Target, an anti-anti-sigma regulatory factor: MIVHHDSDNDCLTLQLGERFDFSIHREFHDACLRDGVARSYVIDFSEVNSMDSSALGMLLLLREHAGADKADIRIVNAGAELRGTLRVAGFDKLFVLH

Starting minibinder, 75 residues: MKDDDKFEDKHIFEKMLKAFIKQIEKFAEQGNKKAAKKLFKQAVEFAEEHGDEFGWEDIDDDILEELEKLIKDFD

Co-folded model of the target and the binder:
Amino acid sequence: MIVHHDSDNDCLTLQLGERFDFSIHREFHDACLRDGVARSYVIDFSEVNSMDSSALGMLLLLREHAGADKADIRIVNAGAELRGTLRVAGFDKLFVLH
Amino acid sequence: MKDDDKFEDKHIFEKMLKAFIKQIEKFAEQGNKKAAKKLFKQAVEFAEEHGDEFGWEDIDDDILEELEKLIKDFD
Repeated sequence: MIVHHDSDNDCLTLQLGERFDFSIHREFHDACLRDGVARSYVIDFSEVNSMDSSALGMLLLLREHAGADKADIRIVNAGAELRGTLRVAGFDKLFVLH
Repeated sequence: MKDDDKFEDKHIFEKMLKAFIKQIEKFAEQGNKKAAKKLFKQAVEFAEEHGDEFGWEDIDDDILEELEKLIKDFD
């Protein structure tokens, strides 16, 4: 997972690897849950091949950390199958899906 | 170090499970039963896949009680 923080806009970009599952939960937590809240988040799915229930849990934790209904979190570059999975779980109500 | 890693993993697991429960309840309150049910099935899958690793008796009782209430409501 590659983490980039744009300090001018206070935007934290997480470029996920091929597997978005429980195996990355520490890296994910350390990148965006341990410290303070960024103004906005971009979660880049361009490399993601698989996602499981742990991924959904990590995204929910991030949203809660970032202010729940006030959170500004964008999911970008997700393939149609993964976007469909997110939409069925109601994540289109919680995140901006691009 | 290794014992500290196991404790952190359990803590993160519990936080994720609680986050699932809170959002399922919010969707249900909003009348979005389809999203609530789908997310509930994902929460059960997550709990079953990882719960045995930490030992169910070591998981916070409040979290387990909330999950049991949801199981009763959703089958």

The site centred on a hydrophobic stretch of target helix (L56, G57, M58, L60, L61), flanked by F22 and by V88 to L94. Polar target residues, including H25, R26, S53, S54 and E64, bordered it, and two binder helices covered it. All structures and binding effects here were computed, not measured.

## Mutant 1

F20W + F27S weakened predicted binding. W20 reached the same target residues as phenylalanine (L56, G57, L60), while S27 gave up the packing against target G90 and L94. That lost cover was a plausible cause, though the swaps were not separated.

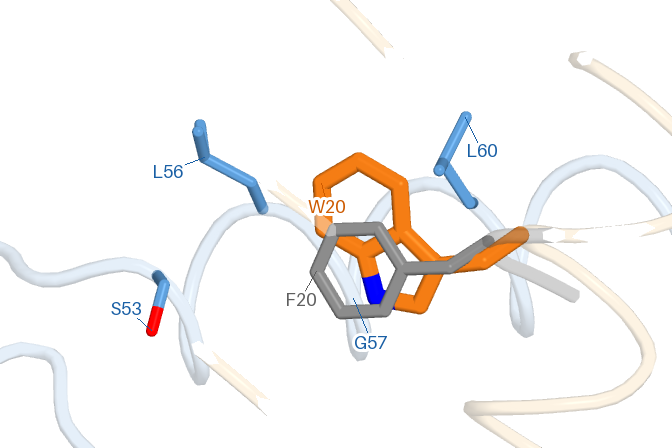
F20W beside target S53, L56, G57 and L60, with the old side chain gray, the new one orange and target residues blue. The close-ups each come from a single predicted structure, whose polar contacts are dashed; a bond that most other predictions lack is treated as absent in the text.

## Mutant 2

D9S + K22R + E45N strengthened predicted binding and became the best design so far. S9 kept the hydrogen bond to target H25 but lost the salt bridge to R26. R22 preserved the bridge to target E64, and N45 only grazed target S53. These contacts did not explain the gain.

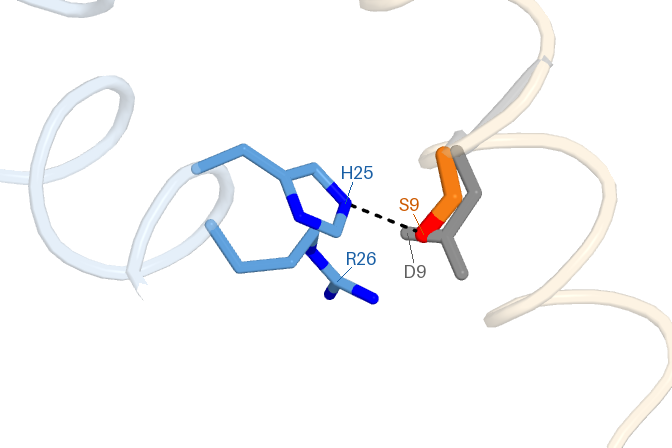
D9S beside target H25 and R26.

## Mutant 3

Adding R22H + L39F made the design less likely to bind, by the model. Histidine, shorter and mostly neutral, lost the salt bridge to target E64. F39 reached target G90 and L94, but binder F27 lost G90, suggesting that the rings competed for space.

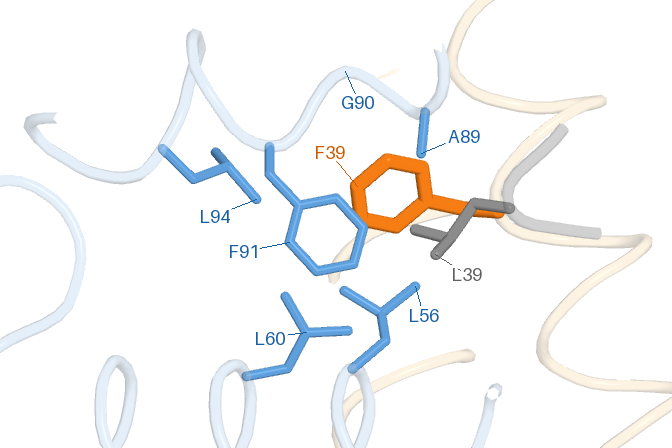
L39F among target L60, G90, F91 and L94.

## Mutant 4

Predicted binding was far weaker with M16Y + F20Y + F27S. Y16 traded target S54 for H25, Y20 hydrogen-bonded to the target's S53 backbone, and S27 again lacked a lasting contact. Burying two hydroxyls on a greasy surface may have compounded the loss of F27.

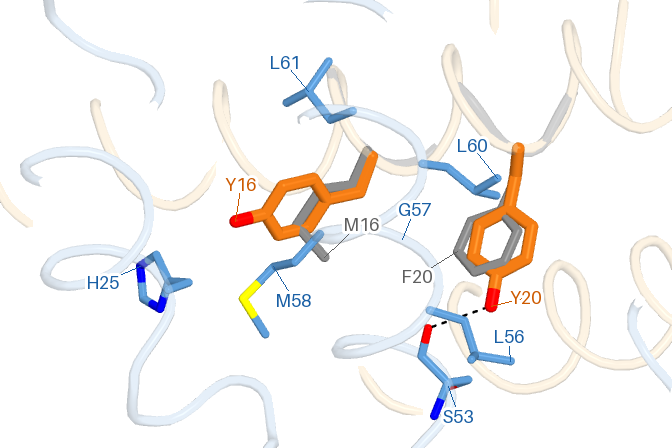
M16Y and F20Y over target H25, S53, G57, L60 and L61.

## Mutant 5

D5Y + L39F gave weaker predicted binding. Y5 lay against target R26 but could not replace aspartate's salt bridge. F39 added target G90 and L94, while binder F27 and K38 again lost G90 and V88, respectively. The extra packing apparently did not repay those losses.

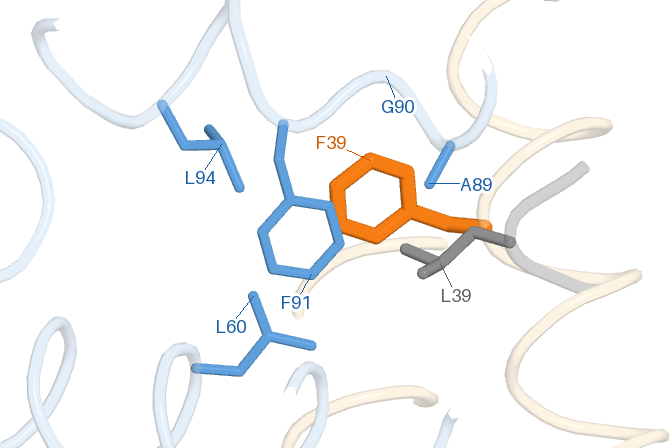
L39F near target L60, A89, G90, F91 and L94.

## Mutant 6

A35L + E49D left predicted binding about the same and was not kept. L35 reached target G90 and K93, and D49 avoided glutamate's close approach to the likewise negative target D52. Binder L39 lost target F91, perhaps offsetting any benefit.

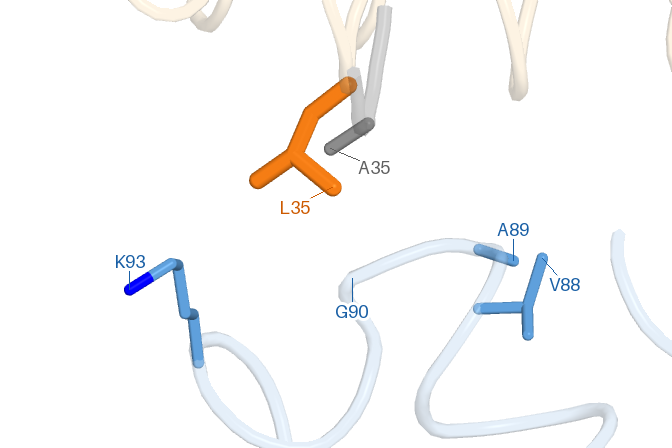
A35L beside target V88, A89, G90 and K93.

## Mutant 7

With E8V + F27I + Q42H, the design was about as likely to bind, by the model, so the best design so far stayed. V8 still touched target R26. H42 added hydrogen bonds to target S53, whereas I27 lost target G90 and L94. Gain and loss may have cancelled.

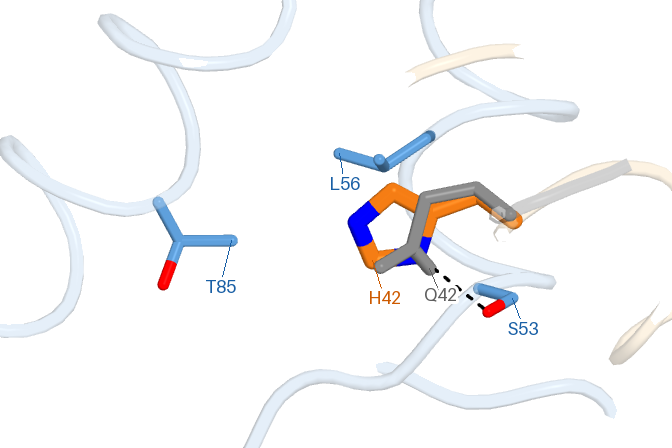
Q42H beside target S53, L56 and T85.

## Mutant 8

F20W + L39V + F54M sharply weakened predicted binding. The shorter V39 lost target L60 and F91, and W20 now reached F91. M54 stayed on target F22, but binder M16 lost it. Redistributing bulk probably spoiled the fit of the hydrophobic centre.

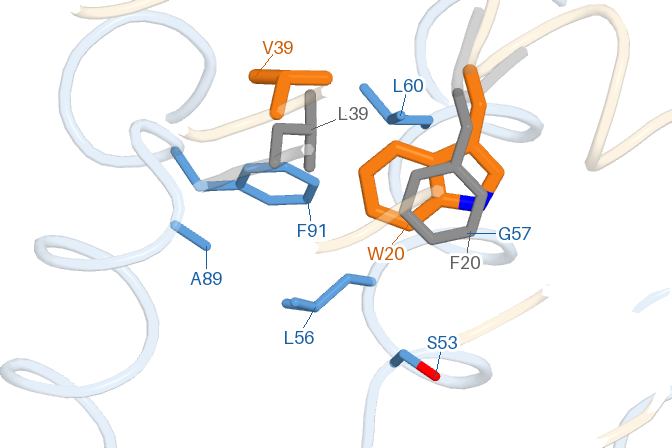
F20W and L39V among target L56, G57, L60, A89 and F91.

## Mutant 9

The model rated K15A + F27W + F54H less likely to bind. Each position kept its target partners: L61 for A15, G90 and L94 for W27, and F22 for H54. Alanine's smaller surface or histidine's polarity may have made those contacts poorer, and binder L39 also lost target F91.

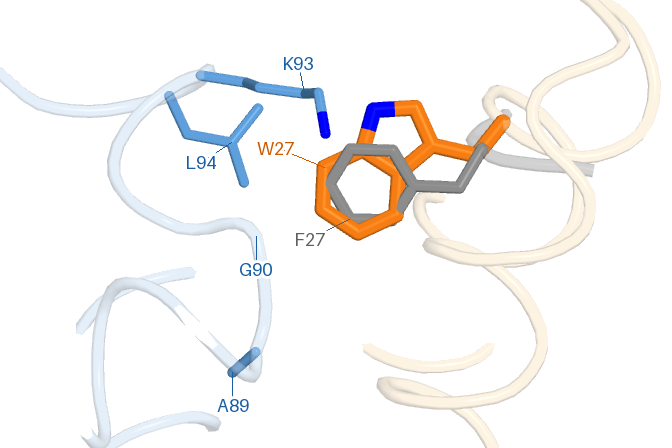
F27W beside target A89, G90, K93 and L94.

## Mutant 10

E8N + A19D + E49V made predicted binding much weaker. A19 had nestled against target L60 and L61, where a carboxylate would probably be costly to bury, and D19 only brushed L61. Neither N8 nor V49 held a contact, the binder shifted, and its D5 lost the bridge to target R26.

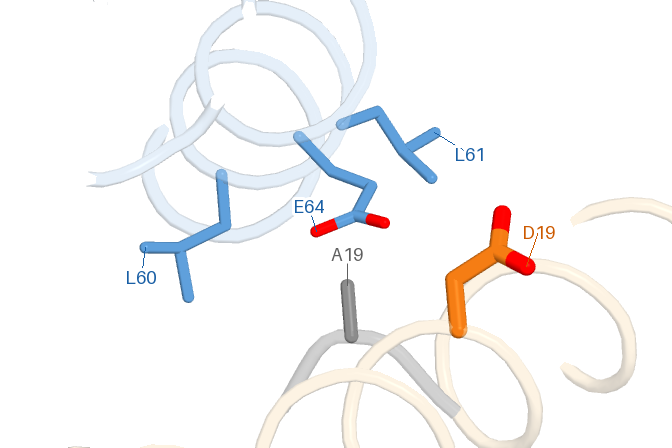
A19D facing target L60, L61 and E64.

## Mutant 11

D5E + Q42H gave stronger predicted binding, and both swaps joined the best design so far. The longer E5 kept the salt bridge to target R26 and also packed against it. H42 retained target S53 and L56 while adding a hydrogen bond to S53, although binder F46 lost its own. Either swap could have supplied the gain.

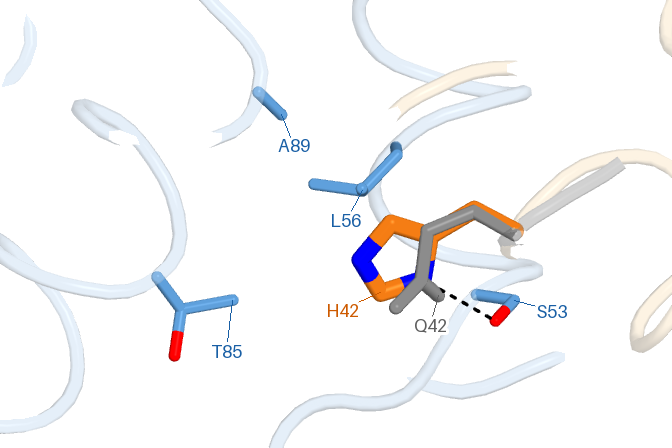
Q42H near target S53, L56, T85 and A89.

## Mutant 12

Against that design, N32E + H50Y weakened predicted binding. E32, in a binder loop, formed a salt bridge with target K93. Y50 stayed on target F22 but moved its hydrogen bond from S54 to D52, possibly a poorer arrangement.

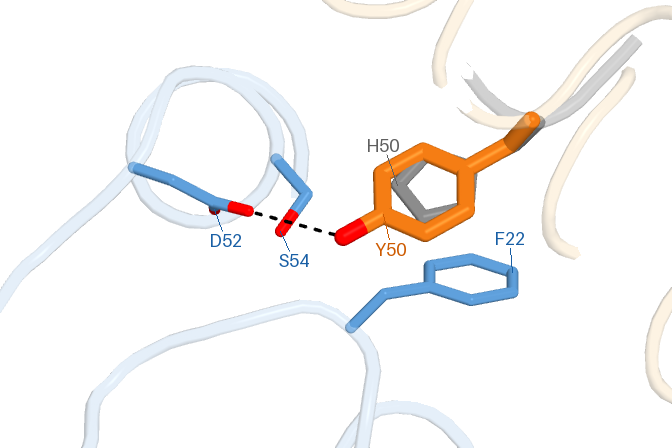
H50Y beside target F22, D52 and S54.

## Mutant 13

K15A + H50Y was less likely to bind, by the model. A15 still touched target L61, and Y50 again hydrogen-bonded to target D52 instead of S54. The repeat cast suspicion on tyrosine, though K15A may have contributed.

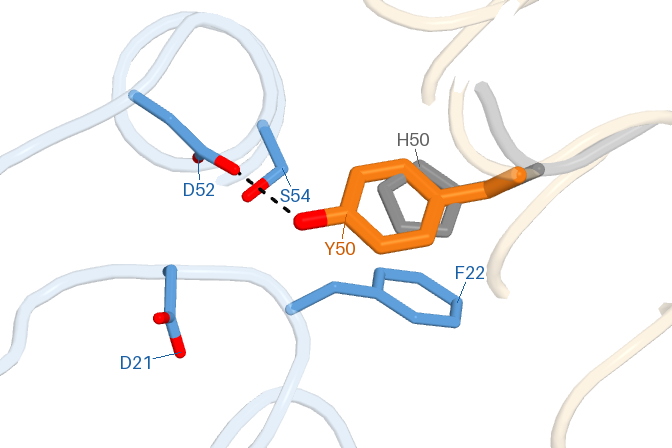
H50Y near target D21, F22, D52 and S54.

## Mutant 14

N32E + D75S left predicted binding essentially unchanged and was not carried forward. E32 again paired with target K93, while binder position 75 stayed off the interface. The bridge seemed worth little, as is common for exposed ion pairs, which pointed to H50Y as the liability in mutant 12.

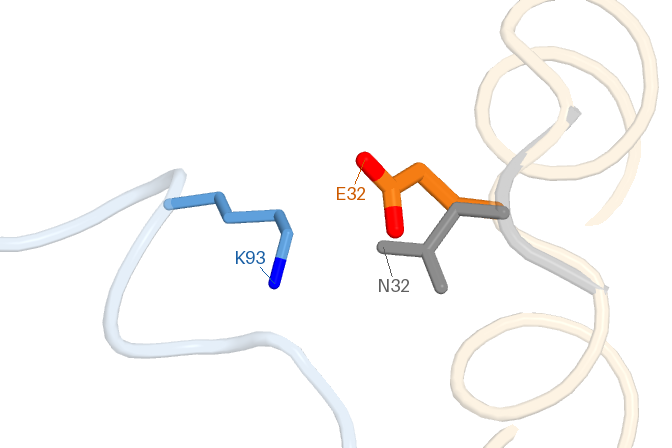
N32E beside target K93.

## Mutant 15

Predicted binding fell with M16L + N32E + H50Y. Branched L16 kept target F22, M58 and L61 but lost methionine's reach to S54 and G57. E32 and Y50 behaved as before, so leucine's effect could not be separated from tyrosine's.

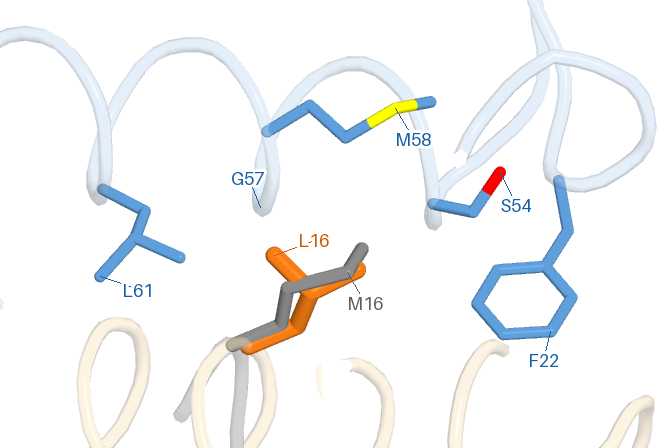
M16L among target F22, S54, G57, M58 and L61.

## Mutant 16

M16H + K38E made binding less likely, by the model. H16 lost target S54 and put a polar ring among hydrophobic residues, and binder H50 lost its hydrogen bond to S54. E38 kept target V88 and A89, so histidine seemed the likelier cause, although the charge reversal could also have mattered.

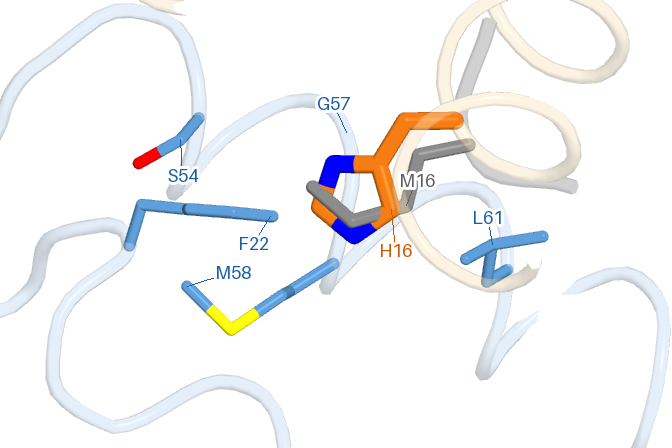
M16H among target F22, S54, G57, M58 and L61.

## Mutant 17

E8Q + S9P + F27W produced weaker predicted binding. Binder positions 5 and 8 both lost their salt bridges to target R26. P9 lost the hydrogen bond to target H25 and may have distorted the first helix, since binder F7 now met the target. W27 added target A89 to its contacts.

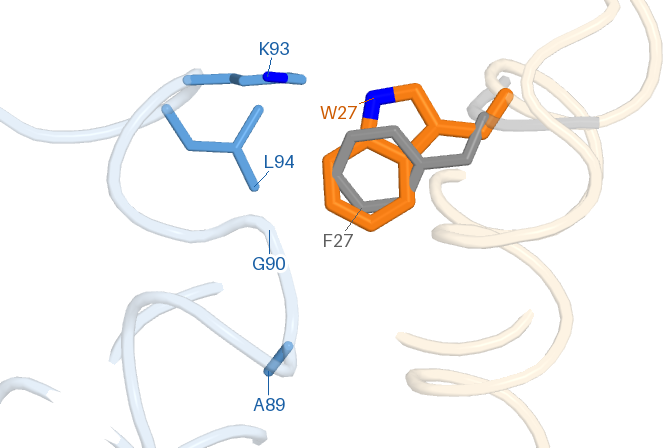
F27W near target A89, G90, K93 and L94.

## What the predictions favored

The best design overall carried D5E + D9S + K22R + Q42H + E45N. Its predicted binding was far stronger than the starting design's, and its interface was modelled with confidence.

Final sequence: MKDDEKFESKHIFEKMLKAFIRQIEKFAEQGNKKAAKKLFKHAVNFAEEHGDEFGWEDIDDDILEELEKLIKDFD

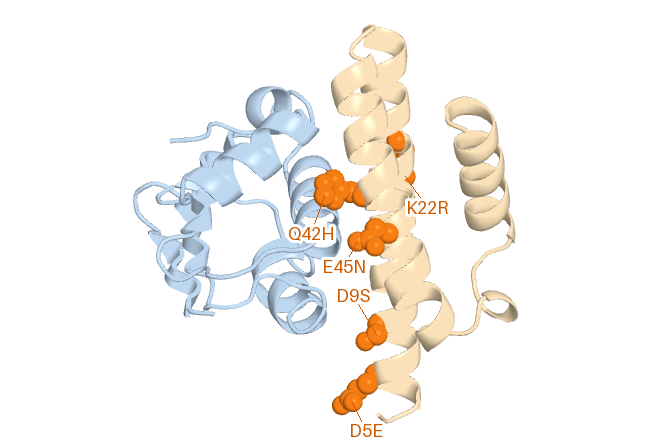
The final complex, with the target pale blue, the binder pale orange and side chains changed from the start as orange spheres.

The predictions favored a closely fitted hydrophobic centre: flexible M16, small A19 and aromatic F20 over the target's L56 to L61 stretch. Beside it, binder F27 covered target G90 and L94, binder L39 met target L60 and F91, and binder F46 and F54 lay against target F22.

Around the edge, they favored acidic side chains at binder positions 5 and 8 for target R26, though 8 seemed more tolerant, and a long cation at 22 for target E64. Hydrogen bonds ran from binder S9 to target H25, from H42 and N45 to target S53, and from H50 to target S54.

Because swaps came in groups, the cautions for single positions were inferences. The predictions argued against charge at binder position 19, polar rings at 16, larger rings at 20, resizing 27 or 39, proline at 9, tyrosine at 50, and leaving target R26 or E64 without a charged partner.